Student: The target is an RCK C-terminal domain-containing protein, with this sequence: MGVDVAVSTPRLMSALVEEAVSVGDLVRLLRFSHGDANLVELTLPEESALAGTQVGDVQWPQDTSLVTIIRGTRVLTPTREDSLEAGDELLFVAAQAREEQLEDLLSVRKES

The starting minibinder is: SNNHFSKSDYLDIIKPVQDARDDLIDELRDAEKAADEGSKERIATLKFYITILEVVISNLRVRADQANN

A model of the two together, with the target as the first chain:
Amino acid sequence: MGVDVAVSTPRLMSALVEEAVSVGDLVRLLRFSHGDANLVELTLPEESALAGTQVGDVQWPQDTSLVTIIRGTRVLTPTREDSLEAGDELLFVAAQAREEQLEDLLSVRKES
Amino acid sequence: SNNHFSKSDYLDIIKPVQDARDDLIDELRDAEKAADEGSKERIATLKFYITILEVVISNLRVRADQANN
């Protein structure tokens, strides 16, 4: 069985450019039929408690893997030592069952 | 890491990302042939998205290599 992804190129382009309509909301870019996983994007809100933390210090949910950080026009490979910044577009491969946990994690507000 | 994705899972995920990238490459080729007034912004946007997917593919390959199951 081949690819069961239903994502069209216009939808992918729109999701990557116009996702900012709802910062912090999870956007599914590609759906994978095998393993019930998706390529998802979340933009780190300005008030997120994760802003300024190192990737390696975050307790990411099970069955999620941060694979790319888009920071403005730069496309970055995450390392454990990288600090997350507000406005980062974070790309994950995530099991669908874990998407709400991931969205909740990124949405936790910093208490100043 | 608490990730339970196997090597096979990552390899199965890489393929549809490659297919999406290939679709964008086809669109880029078409936009370059059209060379009309609106194409320059679309070409730049397509190149950016292709770069993103290539980085995703590369990172997924690294994850697949690190997965032992």

Tutor: Nothing here has been measured; the structures and all effects on binding are computed predictions.

Student: What does F5Q+Y10F do?

Tutor: It gives a poorer predicted binder. The binder's loop residue Phe5 rests among the target's Ala37, Asp63, Val93, Ala94 and Ala95. Gln5 trades much of that packing for hydrogen bonds to Ser65 and the target backbone. In helix 1, Phe10 leans on Ser65, which Tyr10 only grazes. A largely nonpolar patch probably suits a ring better than an amide, but the swaps aren't tested separately.

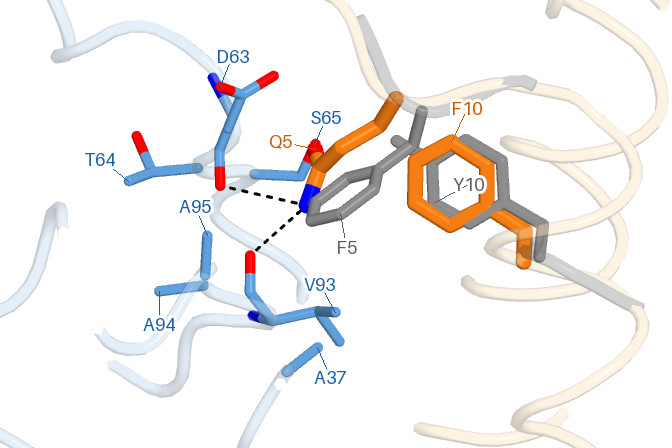
F5Q+Y10F near the target's Asp63, Ser65 and Val93, with old side chains gray, new ones orange and target residues blue. Only one of the repeated predictions is pictured each time, with dashes for its possible hydrogen bonds; the description keeps to bonds found in a majority of the models.

Student: And K15L+N59Y?

Tutor: This mutant ranks far lower than the parent sequence, meaning the best design so far. Neither residue at binder position 15 holds a contact. In helix 2, Asn59 hydrogen-bonds to the target's Thr77 and Val67 backbone. Tyr59 stays against both but bonds to the Leu66 backbone instead, while the binder's Arg63 loses its own bond there. The bulky ring may disturb this strand edge.

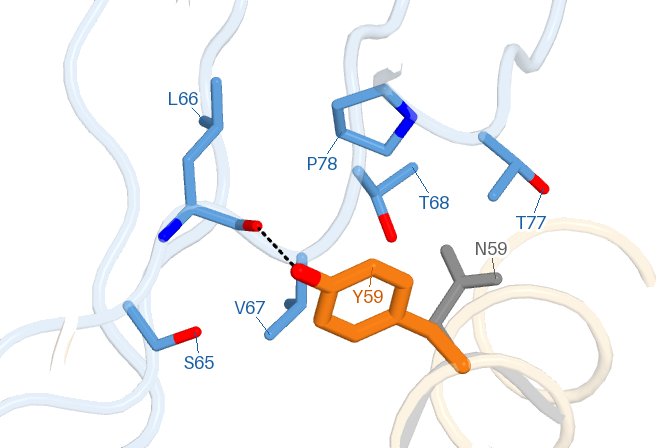
N59Y with the target's Leu66, Val67 and Thr77.

Student: What about F48M?

Tutor: It ranks lower. Phe48, in the binder's helix 2, covers the target's Ile70, Thr73 and Val75, whereas Met48 finds no lasting contact. Both are hydrophobic, so the breadth and rigidity of the ring seem to matter.

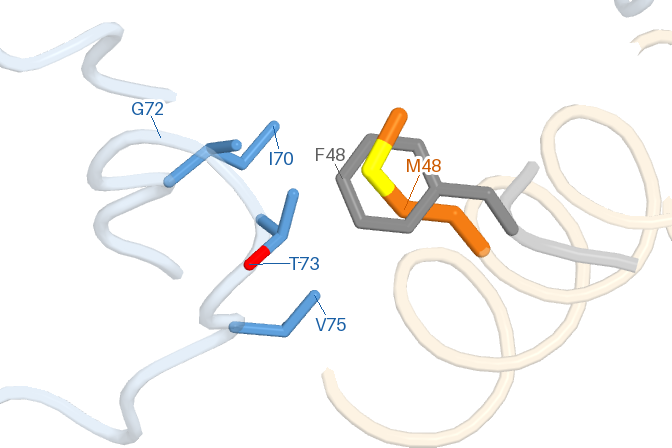
F48M beside the target's Ile70, Thr73 and Val75.

Student: How does Y10S fare on its own?

Tutor: The result is a much poorer predicted binder. Tyr10 only brushes the target's Ser65 and Ser10 makes no stable contact, while the binder's Leu60 loses the target's Val93. That hardly explains so large a drop. Perhaps the ring also helps hold the binder's helices in position.

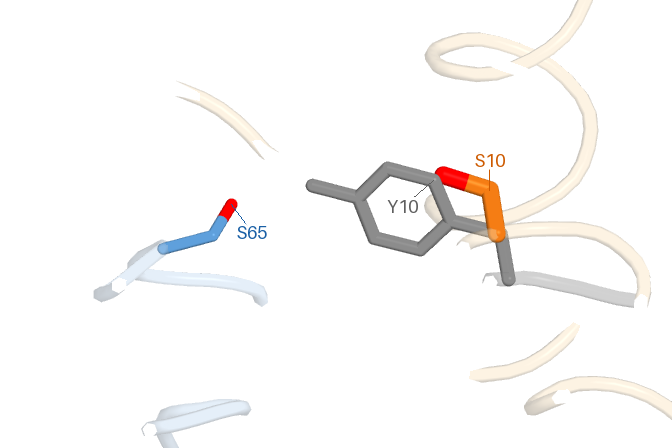
Y10S and the target's Ser65.

Student: What happens with D23W+L24Y?

Tutor: The mutant ranks lower. In helix 1, Trp23 lies against the target's Thr9, which Asp23 scarcely reaches. Tyr24 keeps Leu24's contacts with Thr9 and Met13, adds Leu12 and forms hydrogen bonds to the target backbone. Yet the binder's Leu60 leaves Val93. Extra bulk here might shift the binder, though the contacts give no firm explanation.

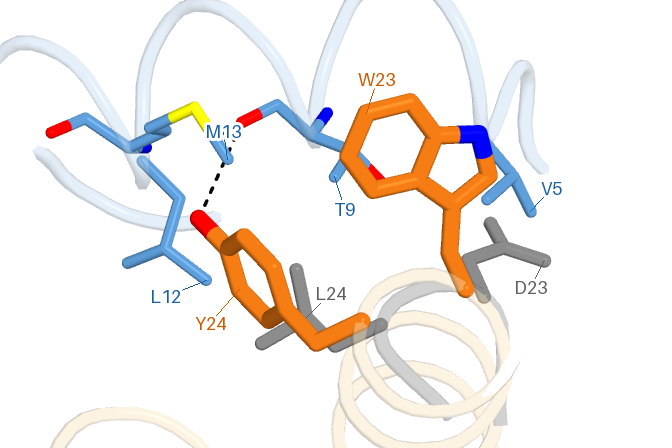
D23W+L24Y by the target's Thr9, Leu12 and Met13.

Student: And L60A?

Tutor: That is a far poorer predicted binder. Leu60 extends from helix 2 to the target's Val93, and alanine is too short to touch it. The binder's Asp12 also loses its hydrogen bond to the target's His34. The swap probably leaves a hollow between nonpolar surfaces.

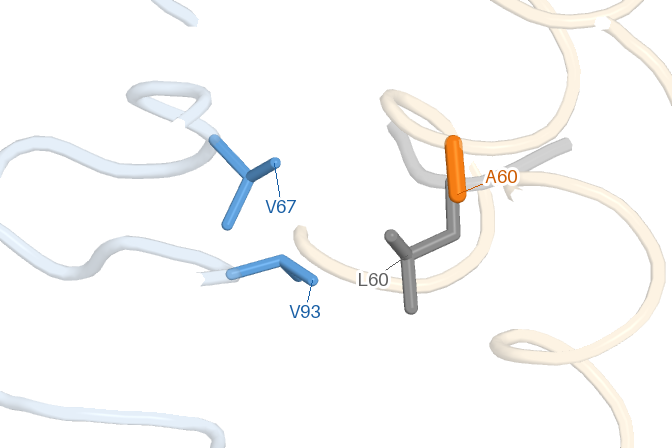
L60A opposite the target's Val67 and Val93.

Student: What does I13T change?

Tutor: The ranking stays about level. Ile13, in helix 1, touches the target's Phe32 and Val93. Thr13 keeps Phe32 only, while the binder's Tyr10 settles against Ser65. Threonine is branched like isoleucine and may preserve enough of its shape. The parent sequence keeps Ile13.

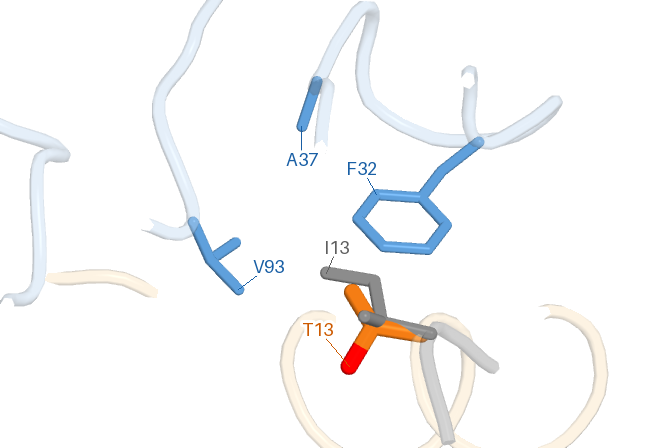
I13T with the target's Phe32 and Val93.

Student: How about I52A?

Tutor: It comes out a poorer predicted binder. Ile52, in helix 2, spans the target's Ile70 and Val75, but alanine reaches only Val75. Despite some gains at the binder's N-terminus, its Tyr49, Asn59 and Leu60 also lose packing. A larger side chain here probably helps seat the whole helix.

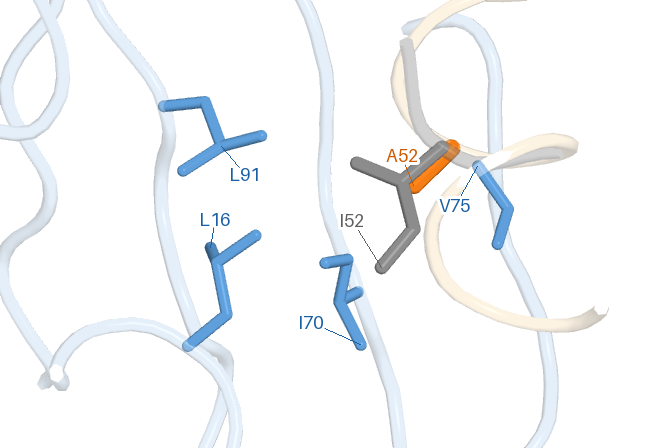
I52A near the target's Ile70 and Val75.

Student: What comes of R63Y?

Tutor: This mutant ranks higher and becomes the parent sequence. Arg63, late in helix 2, hydrogen-bonds to the backbone of the target's Leu66. Tyr63 preserves that bond and lays its ring against Ser65 and Val67. The binder's Leu60 now reaches Val67 too, and its Asp9 bonds to the target's His34. Tyrosine seems to suit this strand by combining a polar tip with a flat packing surface.

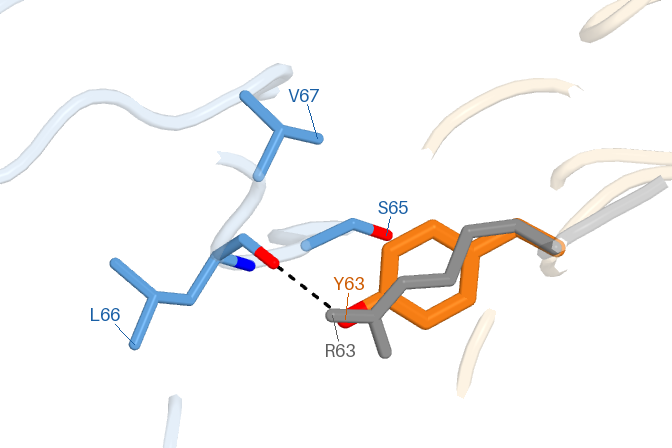
R63Y along the target's Ser65, Leu66 and Val67.

Student: And D19E?

Tutor: The ranking hardly moves. Neither acid at this helix 1 position holds on to the target, and the charge is unchanged, so the extra length probably has little to act on. Asp19 stays.

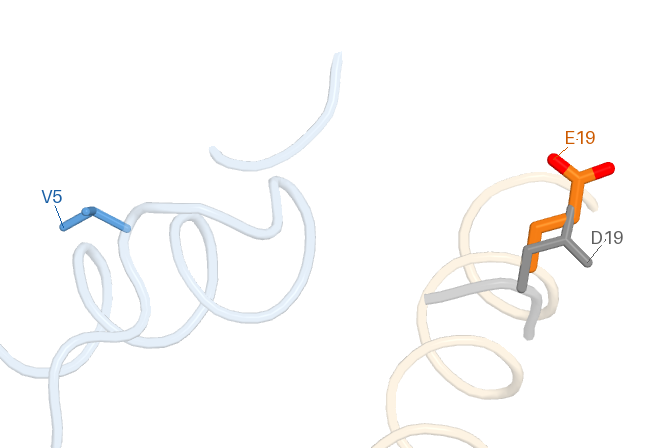
D19E and the target's Val5.

Student: What about K15R+A20F?

Tutor: It ties, roughly, with the parent sequence, and neither swap is kept. Binder position 15 remains out of contact. Ala20, in helix 1, just skims the target's Thr9, whereas Phe20 meets the target's Val17 and Leu30. The binder's Leu24 loses Thr9, which may offset the added packing.

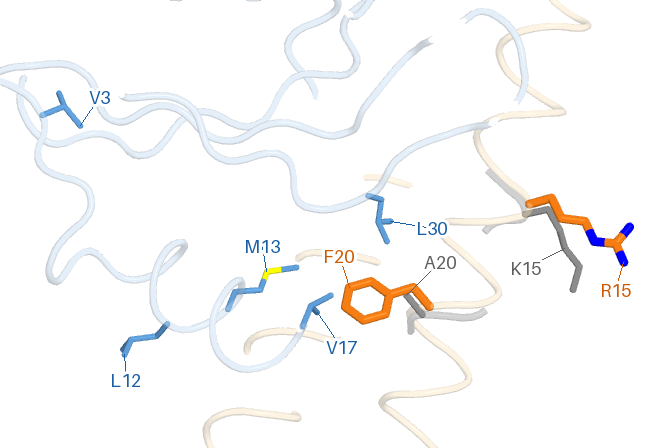
K15R+A20F with the target's Val17 and Leu30.

Student: How does Y49E+N59M do?

Tutor: It is a far better predicted binder, and both helix 2 swaps join the parent sequence. Met59 gives up Asn59's hydrogen bond to the target's Val67 backbone, but stretches across Val67, Thr77 and Pro78. Glu49 keeps Tyr49's contact with the target's Met13 and drops Leu16. The binder's His4 and Phe5 also rearrange their hydrogen bonds with the target's Gln62 and Asp63. A flexible nonpolar chain plausibly fits well at 59, but neither swap can take the credit alone.

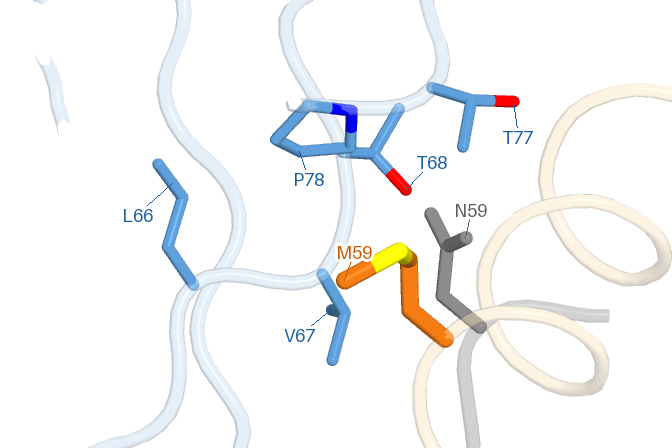
N59M with the target's Val67, Thr77 and Pro78.

Student: And D9E+E49D?

Tutor: It ranks about the same, so neither is carried forward. In helix 1, Glu9 loses Asp9's hydrogen bond to the target's His34, and the shorter Asp49 no longer reaches the target's Met13. The binder's Phe48 regains Thr73. The lost contacts appear dispensable, at least in this pairing.

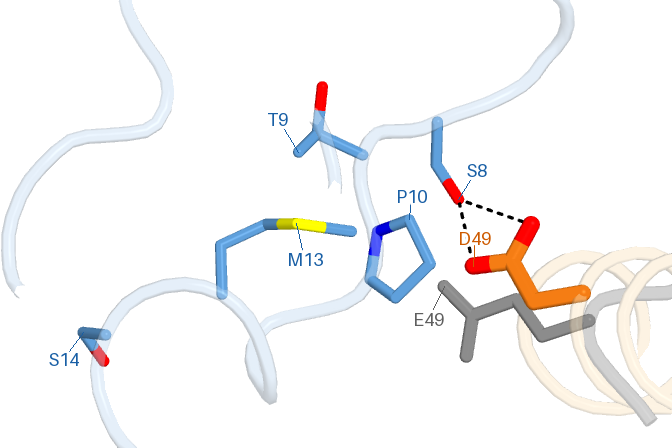
E49D near the target's Pro10 and Met13.

Student: What does L60F do?

Tutor: The mutant ranks far lower. Phe60 retains Leu60's contacts with the target's Val67 and Val93 and adds Phe32, but the binder's His4 leaves Gln62 and its Phe5 loses a backbone bond to Asp63. The ring may be too large and push the binder out of place. Given the alanine result, this spot seems to need something about leucine's size.

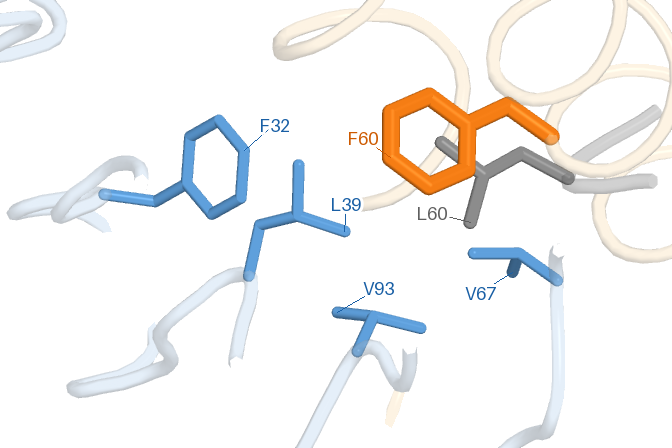
L60F among the target's Phe32, Val67 and Val93.

Student: What about V56L+M59Y?

Tutor: That makes a much poorer predicted binder. In the parent sequence, Val56 of helix 2 sits against the target's Leu39 and Val67, with Met59 over Val67, Thr77 and Pro78. The mutant cannot be placed reliably on the target, so its contacts are unknown. Crowding around Val67 is plausible. Both mutants carrying Tyr59 fall sharply, though each has another swap.

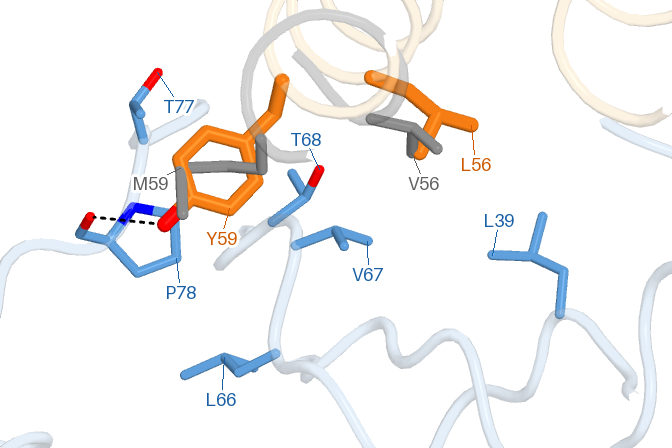
V56L+M59Y around the target's Leu39, Val67 and Thr77.

Student: And D12S+V55T?

Tutor: There is no real change in rank, and the parent sequence stands. Ser12 touches the target's His34 as Asp12 does, and Thr55, shaped much like Val55, keeps the target's Thr68, Val75 and Thr77. The binder's Glu27 gains a salt bridge to the target's Arg11, but the binder's Arg42 also approaches that positive charge, so the effects may cancel.

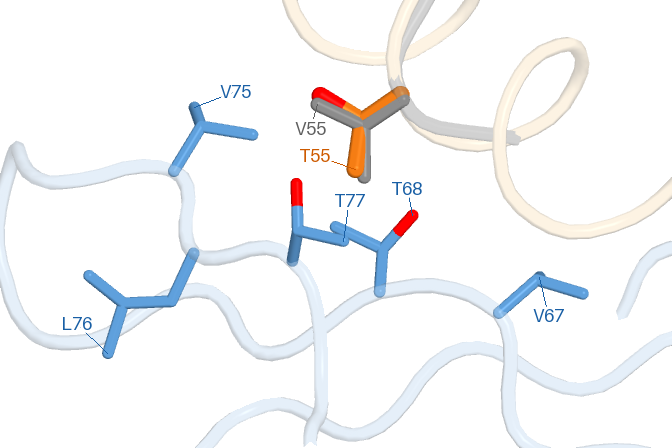
V55T beside the target's Thr68, Val75 and Thr77.

Student: How does E27R fare?

Tutor: It is neither a better nor a poorer predicted binder to any clear degree, and is not kept. Glu27, in helix 1, only grazes the target's Pro10, and Arg27 has no lasting partner. The position is probably too peripheral for reversing its charge to matter.

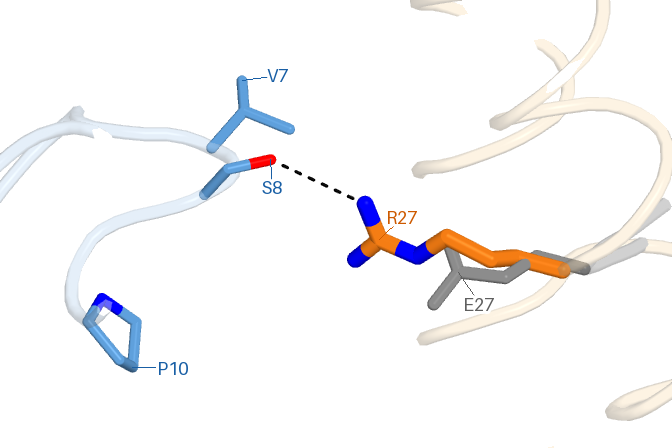
E27R near the target's Ser8 and Pro10.

Student: Which design is best overall?

Tutor: The one carrying Y49E+N59M+R63Y, which ranks far higher than the start and has a confidently predicted interface. Its sequence is: SNNHFSKSDYLDIIKPVQDARDDLIDELRDAEKAADEGSKERIATLKFEITILEVVISMLRVYADQANN

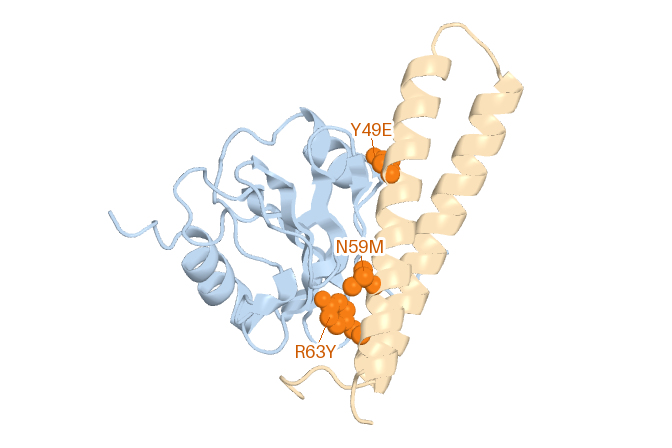
The final complex, with the target pale blue, the binder pale orange and side chains that differ from the start as orange spheres.

Student: So what does this target want from a binder?

Tutor: The predictions favor well-fitted, mostly nonpolar side chains against its strands. On the binder's helix 2, that means Phe48 and Ile52 over the target's Val75 region, Val56 and Leu60 around Val67, and Tyr63 adding packing while bonding to the Leu66 backbone. Met59, reaching Pro78, is favored together with Glu49.

Elsewhere on the binder, the predictions favor keeping Tyr10, which bonds to the target's Ser65 in the final model, and probably Phe5 on the patch around Val93. Binder positions 13 and 55 accept threonine, and 19 and 27 tolerate the charged swaps tried.

They argue against shrinking binder residues 10, 52 or 60, losing the ring at 48 or putting phenylalanine at 60. Less certainly, they disfavor tyrosine at 59 and paired aromatics at 23 and 24. Fit appears to count for more than added contact alone.